# Shaping a nanobody against a helix-turn-helix domain protein

The target was a helix-turn-helix domain protein from *Pirellulimonas nuda*.

Target sequence: MTVQPFTAMATALEELIAELRGVAERSRASLLDADDFAIELRCSTREIRRMDQAGLVPRPLRLGSKVRWRRDEVENWLRAGAPARPEWETLTAQKYGRPGGRP

Starting nanobody, numbered sequentially along the chain: QVQLVESGGGLVQAGGSLRLSCAASGFTFNIQSMGWYRQAPGKEREFVAAIAWSIGSPYYADSVKGRFTISRDNAKNTVYLQMNSLKPEDTAVYYCAVLGEDDYDSSALEYYWGQGTQVTVSS

All structures and binding outcomes here were computed predictions, and none was measured in an assay.

## CDR1 and CDR2 at target residues 90 to 94

Step 1 made Ser33Ile in the binder's CDR1 and Ile51Gln in its CDR2, and predicted binding was sharply down from the start. Ser33 had rested against target Leu91 and hydrogen-bonded to its backbone, while Ile51 only grazed target Thr90. The variant could not be placed reliably. Isoleucine cannot replace serine's hydrogen bond, a plausible cause, though the two substitutions were not separated.

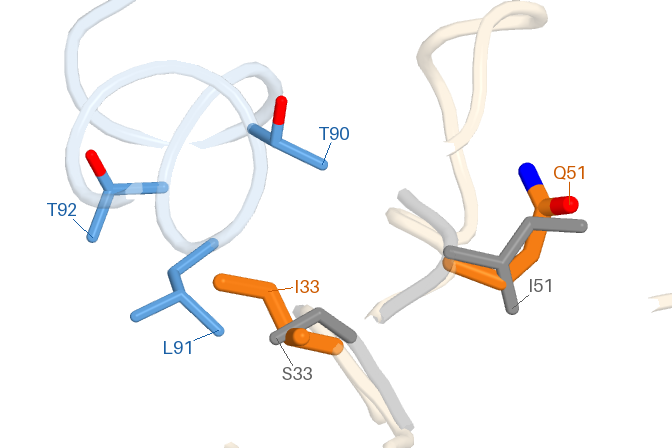
Ser33Ile and Ile51Gln laid onto the earlier pose, with old side chains gray, new ones orange, and target Thr90, Leu91 and Thr92 blue. Dashes in these pictures mark polar contacts in a single prediction; the text counts only contacts that most of the models share.

Step 2 combined Ile31Arg, Ala50Asp and Ala108Ser, one in each CDR, and the calculations suggested far poorer binding. The original residues had made only glancing contacts: Ile31 with target Gln94, Ala50 with target Thr90 and Leu91, and Ala108 with target Asn76 and Arg79. No dependable complex emerged. Burying an aspartate beside a leucine may have been costly, but the other substitutions could also have contributed.

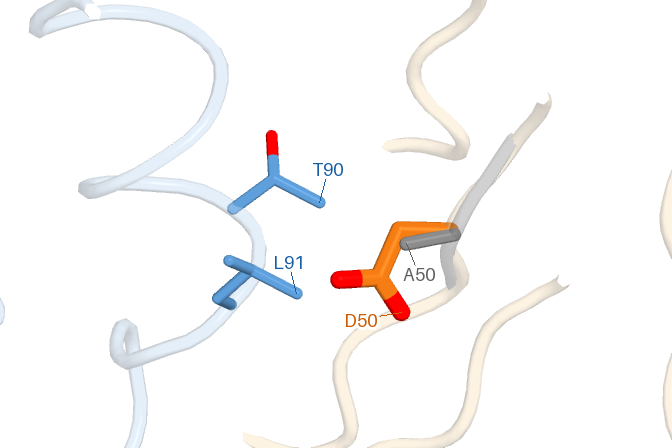
Ala50Asp laid onto the earlier pose beside target Thr90 and Leu91.

Step 3 set Trp53Thr against the running best, still the starting design, and binding was predicted to be weaker. In CDR2, Trp53 had held no steady contact, whereas Thr53 hydrogen-bonded to target Gln94. Binder Gln32 also gained packing against target Lys95, and binder Ile55 against target Ala93. These added contacts did not explain the decline.

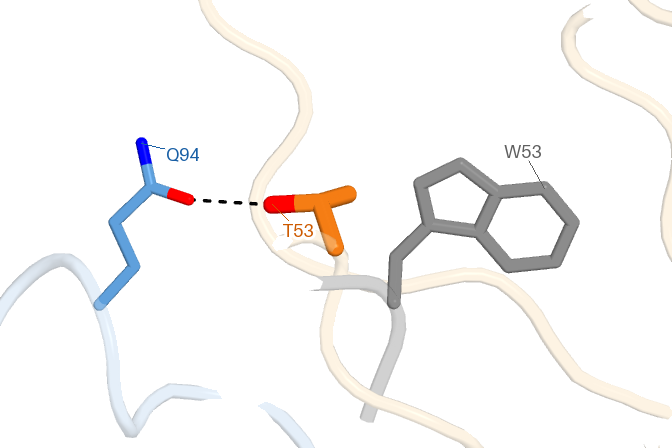
Trp53Thr beside target Gln94.

In step 4, with Trp53Thr and Ser54Arg together, modelled binding held about level. Thr53 again bonded to target Gln94, and binder Ile55 again met target Ala93. Ser54 had hydrogen-bonded to that same glutamine, while Arg54 bonded through its backbone and packed against it too. The arginine appeared to offset the threonine's cost, but the starting design remained the running best.

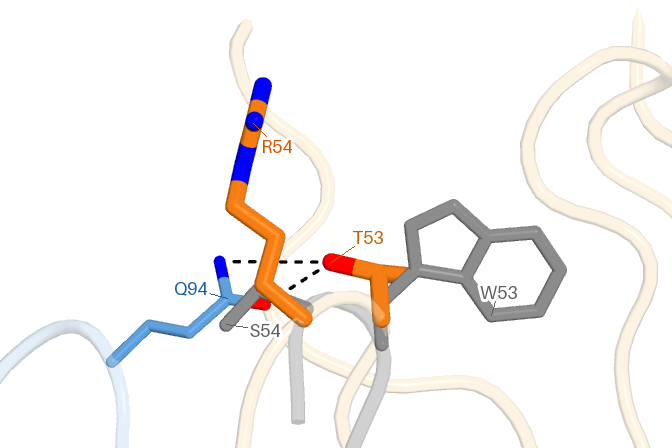
Ser54Arg and Trp53Thr beside target Gln94.

## CDR3 at target Asn76 and its neighbors

Step 5 introduced Ser107Gln and Tyr111Lys, and in simulations the variant bound far less favorably than the running best. The backbone of binder Ser107 had bonded to target Asn76, and binder Tyr111 had lain against target Ala80. The variant's placement was uncertain. A longer side chain at 107 might have displaced the loop, or the ring at 111 might have been missed in this setting.

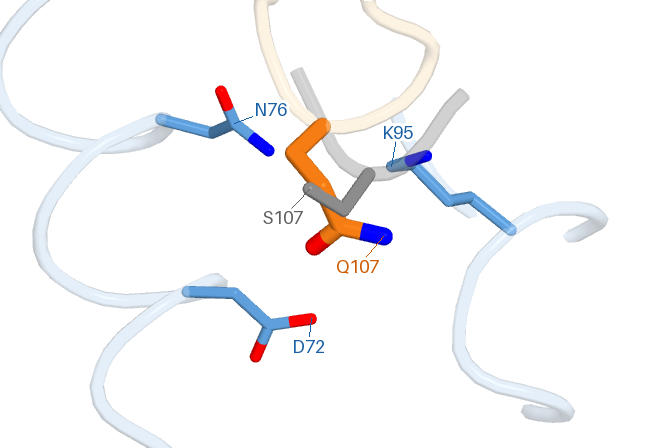
Ser107Gln with target Asp72, Asn76 and Lys95.

Step 6 took Ala108Val alone, and the variant was expected to bind more tightly than the running best. Like alanine, valine only brushed target Asn76 and Arg79, so the contacts did not account for the gain. Its branched side chain may have steadied CDR3 between two residues whose backbones bonded to the target. Ala108Val was carried forward.

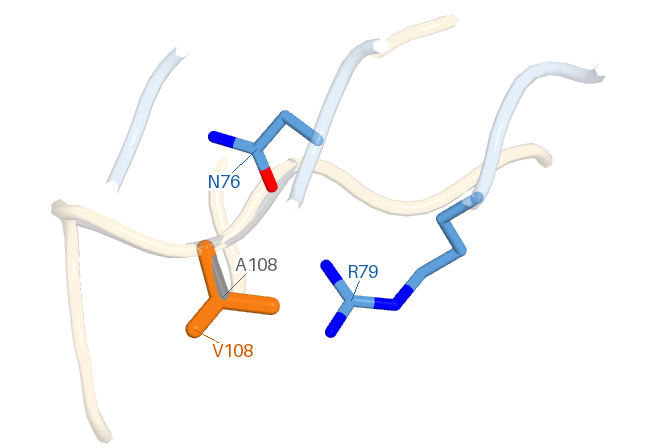
Ala108Val beside target Asn76 and Arg79.

Step 7 brought together Tyr59Ser, Ser106Ala and Leu109Phe, and the prediction was a steep fall in binding. In CDR2, Tyr59 had covered target Pro86, Glu87 and Thr90. In CDR3, the Ser106 backbone had bonded to target Lys95, while Leu109 packed against target Asn76 and Lys95 and made a backbone bond to the former. With no trustworthy pose, lost aromatic packing at 59 and crowding at 109 both remained possible explanations.

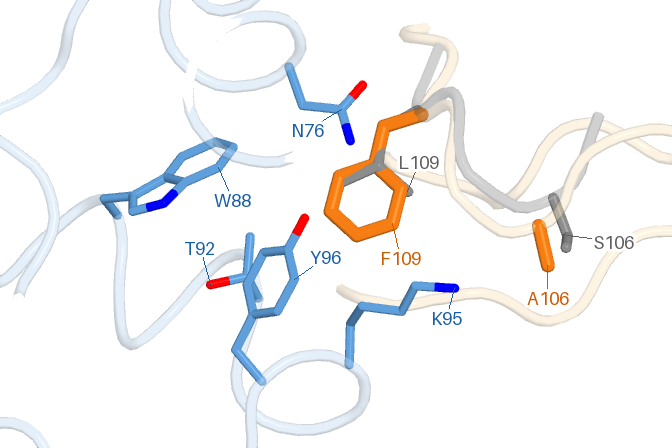
Leu109Phe and Ser106Ala with target Asn76, Trp88, Thr92, Lys95 and Tyr96.

## CDR2 and CDR1 along target residues 86 to 94

Step 8 tried Ser54Arg by itself, and the calculations pointed to better binding. In place of serine's hydrogen bond to target Gln94, arginine offered both a backbone bond and packing against that residue. No salt bridge appeared, so the benefit plausibly came from the surface of the long side chain. Ser54Arg joined Ala108Val in the running best.

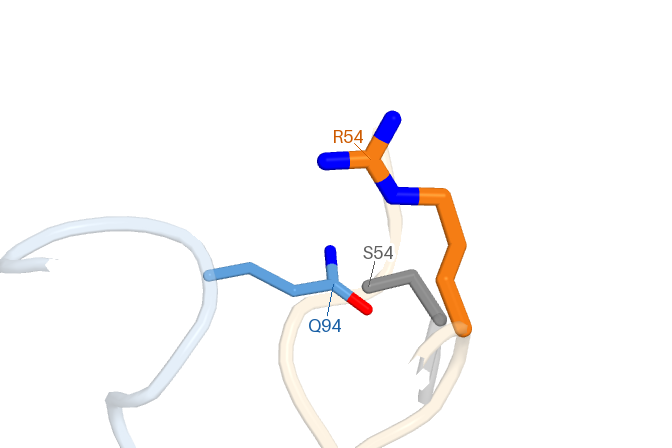
Ser54Arg beside target Gln94.

Step 9 compared Arg54Ile plus Tyr59Arg with the running best, and predicted binding was much weaker. The pair replaced both the arginine lying against target Gln94 and the ring spanning target Pro86, Glu87 and Thr90, and it gave no reliable pose. An arginine near a glutamate might look attractive, but a flat ring may suit this patch better. Position 59 was not tested alone.

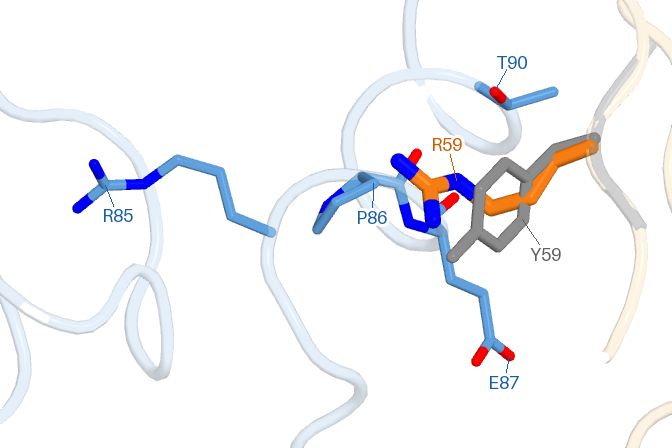
Tyr59Arg laid onto the earlier pose with target Arg85, Pro86, Glu87 and Thr90.

Step 10 returned to Trp53Thr, and computed binding worsened. In this background, binder Trp53 already made a backbone hydrogen bond to target Gln94. Thr53 kept it and added a further bond to that residue, so the contacts again left the loss unexplained. An extra hydrogen bond need not help, since both partners must give up bonds to water.

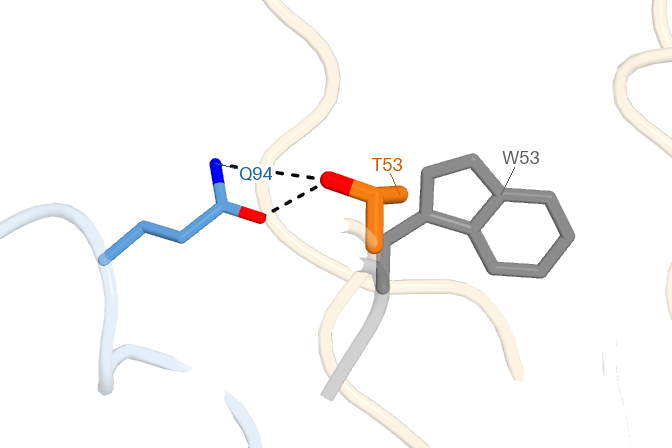
Trp53Thr with target Gln94.

Step 11 made Ser33Phe, and the simulated complex was far less favorable than that of the running best. The variant had no convincing placement, and phenylalanine lacks the hydroxyl that had reached the backbone of target Leu91. This single substitution, consistent with step 1, suggested that binder position 33 needed a small hydrogen-bonding side chain to sit close to the helix.

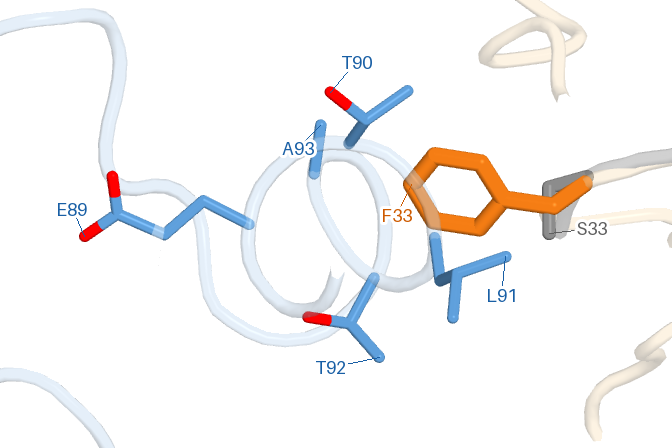
Ser33Phe laid onto the earlier pose beside target residues Glu89 to Ala93.

## CDR3 around target Arg79

Step 12 paired Glu110Tyr with Tyr111Arg, and the prediction was for tighter binding than the running best. Binder Glu110 had lacked a stable contact, whereas Tyr110 packed against target Arg79, as aromatic rings often do with arginine. Tyr111 had rested on target Ala80, but Arg111 only skimmed target Ala80, Glu87 and Leu91.

Elsewhere, the binder's framework Tyr37 gained packing and a hydrogen bond with target Glu87, and its Leu109 backbone bonded to target Arg79. The loop may have settled more snugly, though neither substitution could be credited alone. Both were carried forward.

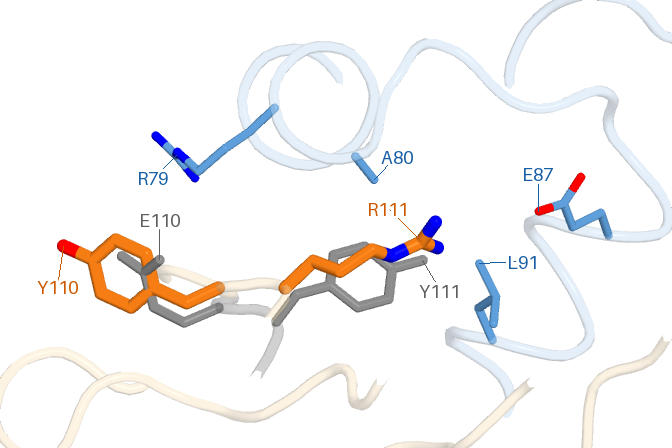
Glu110Tyr and Tyr111Arg with target Arg79, Ala80, Glu87 and Leu91.

Step 13 made Leu109Gly, and predicted binding dropped a long way. Binder Leu109 had packed against target Asn76 and Lys95 while its backbone bonded to target Asn76 and Arg79. Glycine could in principle keep those bonds, yet no credible pose was found. The leucine side chain probably both filled space and held its backbone in position.

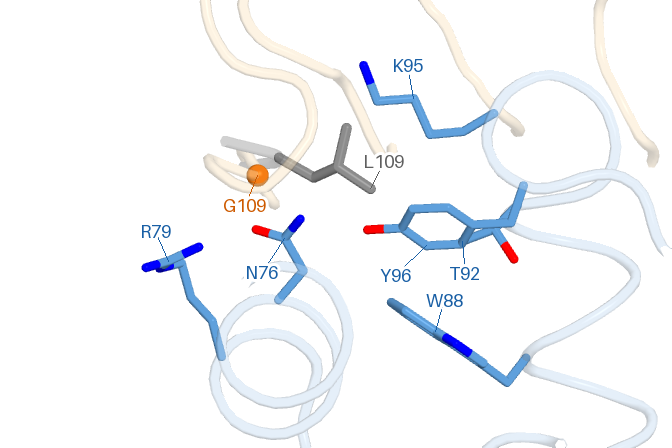
Leu109Gly laid onto the earlier pose with target Asn76, Arg79, Trp88, Thr92, Lys95 and Tyr96.

## CDR2 at target Gln94 and the C-terminal tail

Step 14 applied Trp53Thr to the updated running best, and the calculations suggested essentially unchanged binding. Both residues bonded to target Gln94 through the binder's backbone, an interaction open to either side chain. The substitution was not kept, and its different outcome from step 10 suggested a dependence on the surrounding sequence.

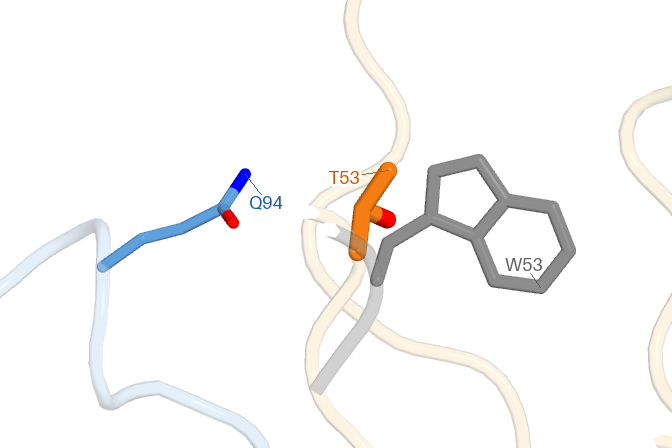
Trp53Thr next to target Gln94.

Step 15 weighed Trp53Thr plus Pro58Tyr against the running best, and the two designs were predicted to be about equivalent. Position 53 kept its backbone bond to target Gln94. Binder Pro58 had scarcely reached target Thr90, whereas Tyr58 packed against target Arg102 and Pro103 and bonded to Arg102 backbone to backbone. Binder Gln32 and Ala52 also gained contacts with target Gln94. Ordering a probably mobile tail may have cost as much as it returned, and the pair was set aside.

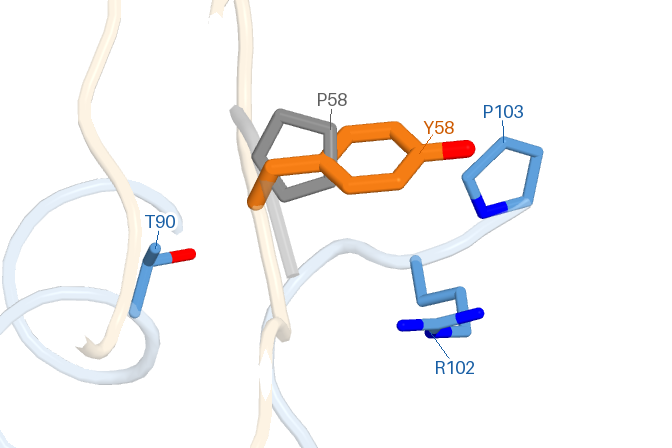
Pro58Tyr with target Thr90, Arg102 and Pro103.

In step 16, with Phe29Gly, Trp53Thr and Gly100Ala, modelled binding improved. Binder positions 29 in CDR1 and 100 in CDR3 had no lasting target contact before or after. At 53, the backbone bond to target Gln94 gave way to one from the threonine side chain. Since Trp53Thr had never helped alone, altered loop shape was a plausible contributor, but no substitution was isolated as the cause. All three were kept.

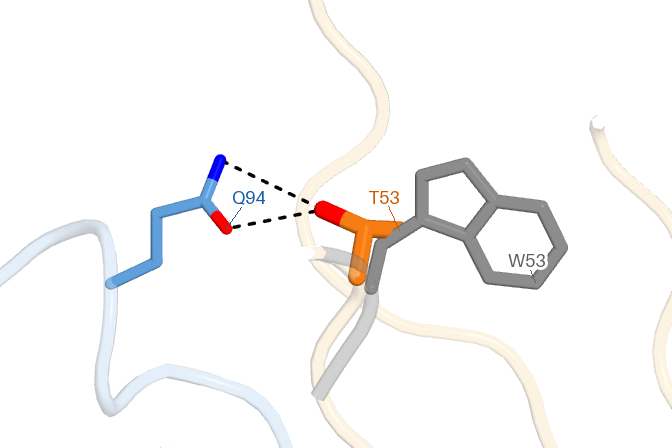
Trp53Thr shown with target Gln94.

## The interface as a whole

The overall best design came from step 16 and was predicted to bind far better than the start. It carried Phe29Gly, Trp53Thr, Ser54Arg, Gly100Ala, Ala108Val, Glu110Tyr and Tyr111Arg.

Final sequence: QVQLVESGGGLVQAGGSLRLSCAASGFTGNIQSMGWYRQAPGKEREFVAAIATRIGSPYYADSVKGRFTISRDNAKNTVYLQMNSLKPEDTAVYYCAVLAEDDYDSSVLYRYWGQGTQVTVSS

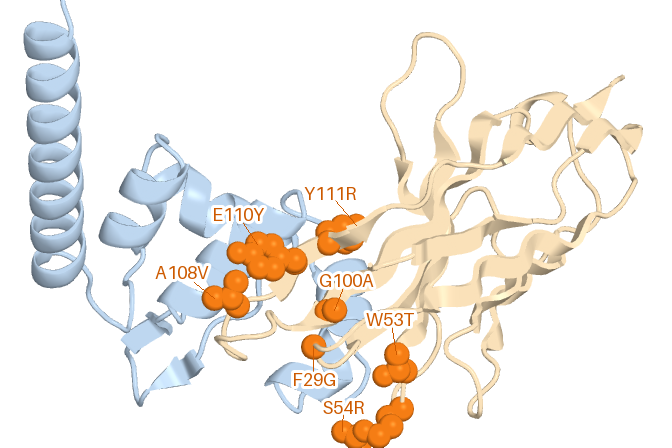
The final complex, with the target pale blue, the binder pale orange, and side chains that differ from the start as orange spheres.

The predictions favored a binder that gripped the target's helical stretches at residues 76 to 80 and 86 to 95. The clearest preferences were a small hydrogen-bonding serine at binder position 33, against target Leu91, and a leucine at 109, against target Asn76 and Lys95. A long arginine at 54 beside target Gln94 and a valine at 108 each helped alone. Aromatic rings at 59, over target Pro86, Glu87 and Thr90, and at 110, against target Arg79, were supported only by combined substitutions, the latter alongside binder Arg111. The salt bridge from binder Glu101 to target Lys95 was present at both start and finish but went untested.

The predictions disfavored hydrophobic bulk at 33 and glycine at 109. Less certainly, they argued against aspartate at 50, loss of the ring at 59, and glutamine at 107 paired with lysine at 111. Extra contacts at position 53 or with the target's tail were not enough by themselves to improve predicted binding.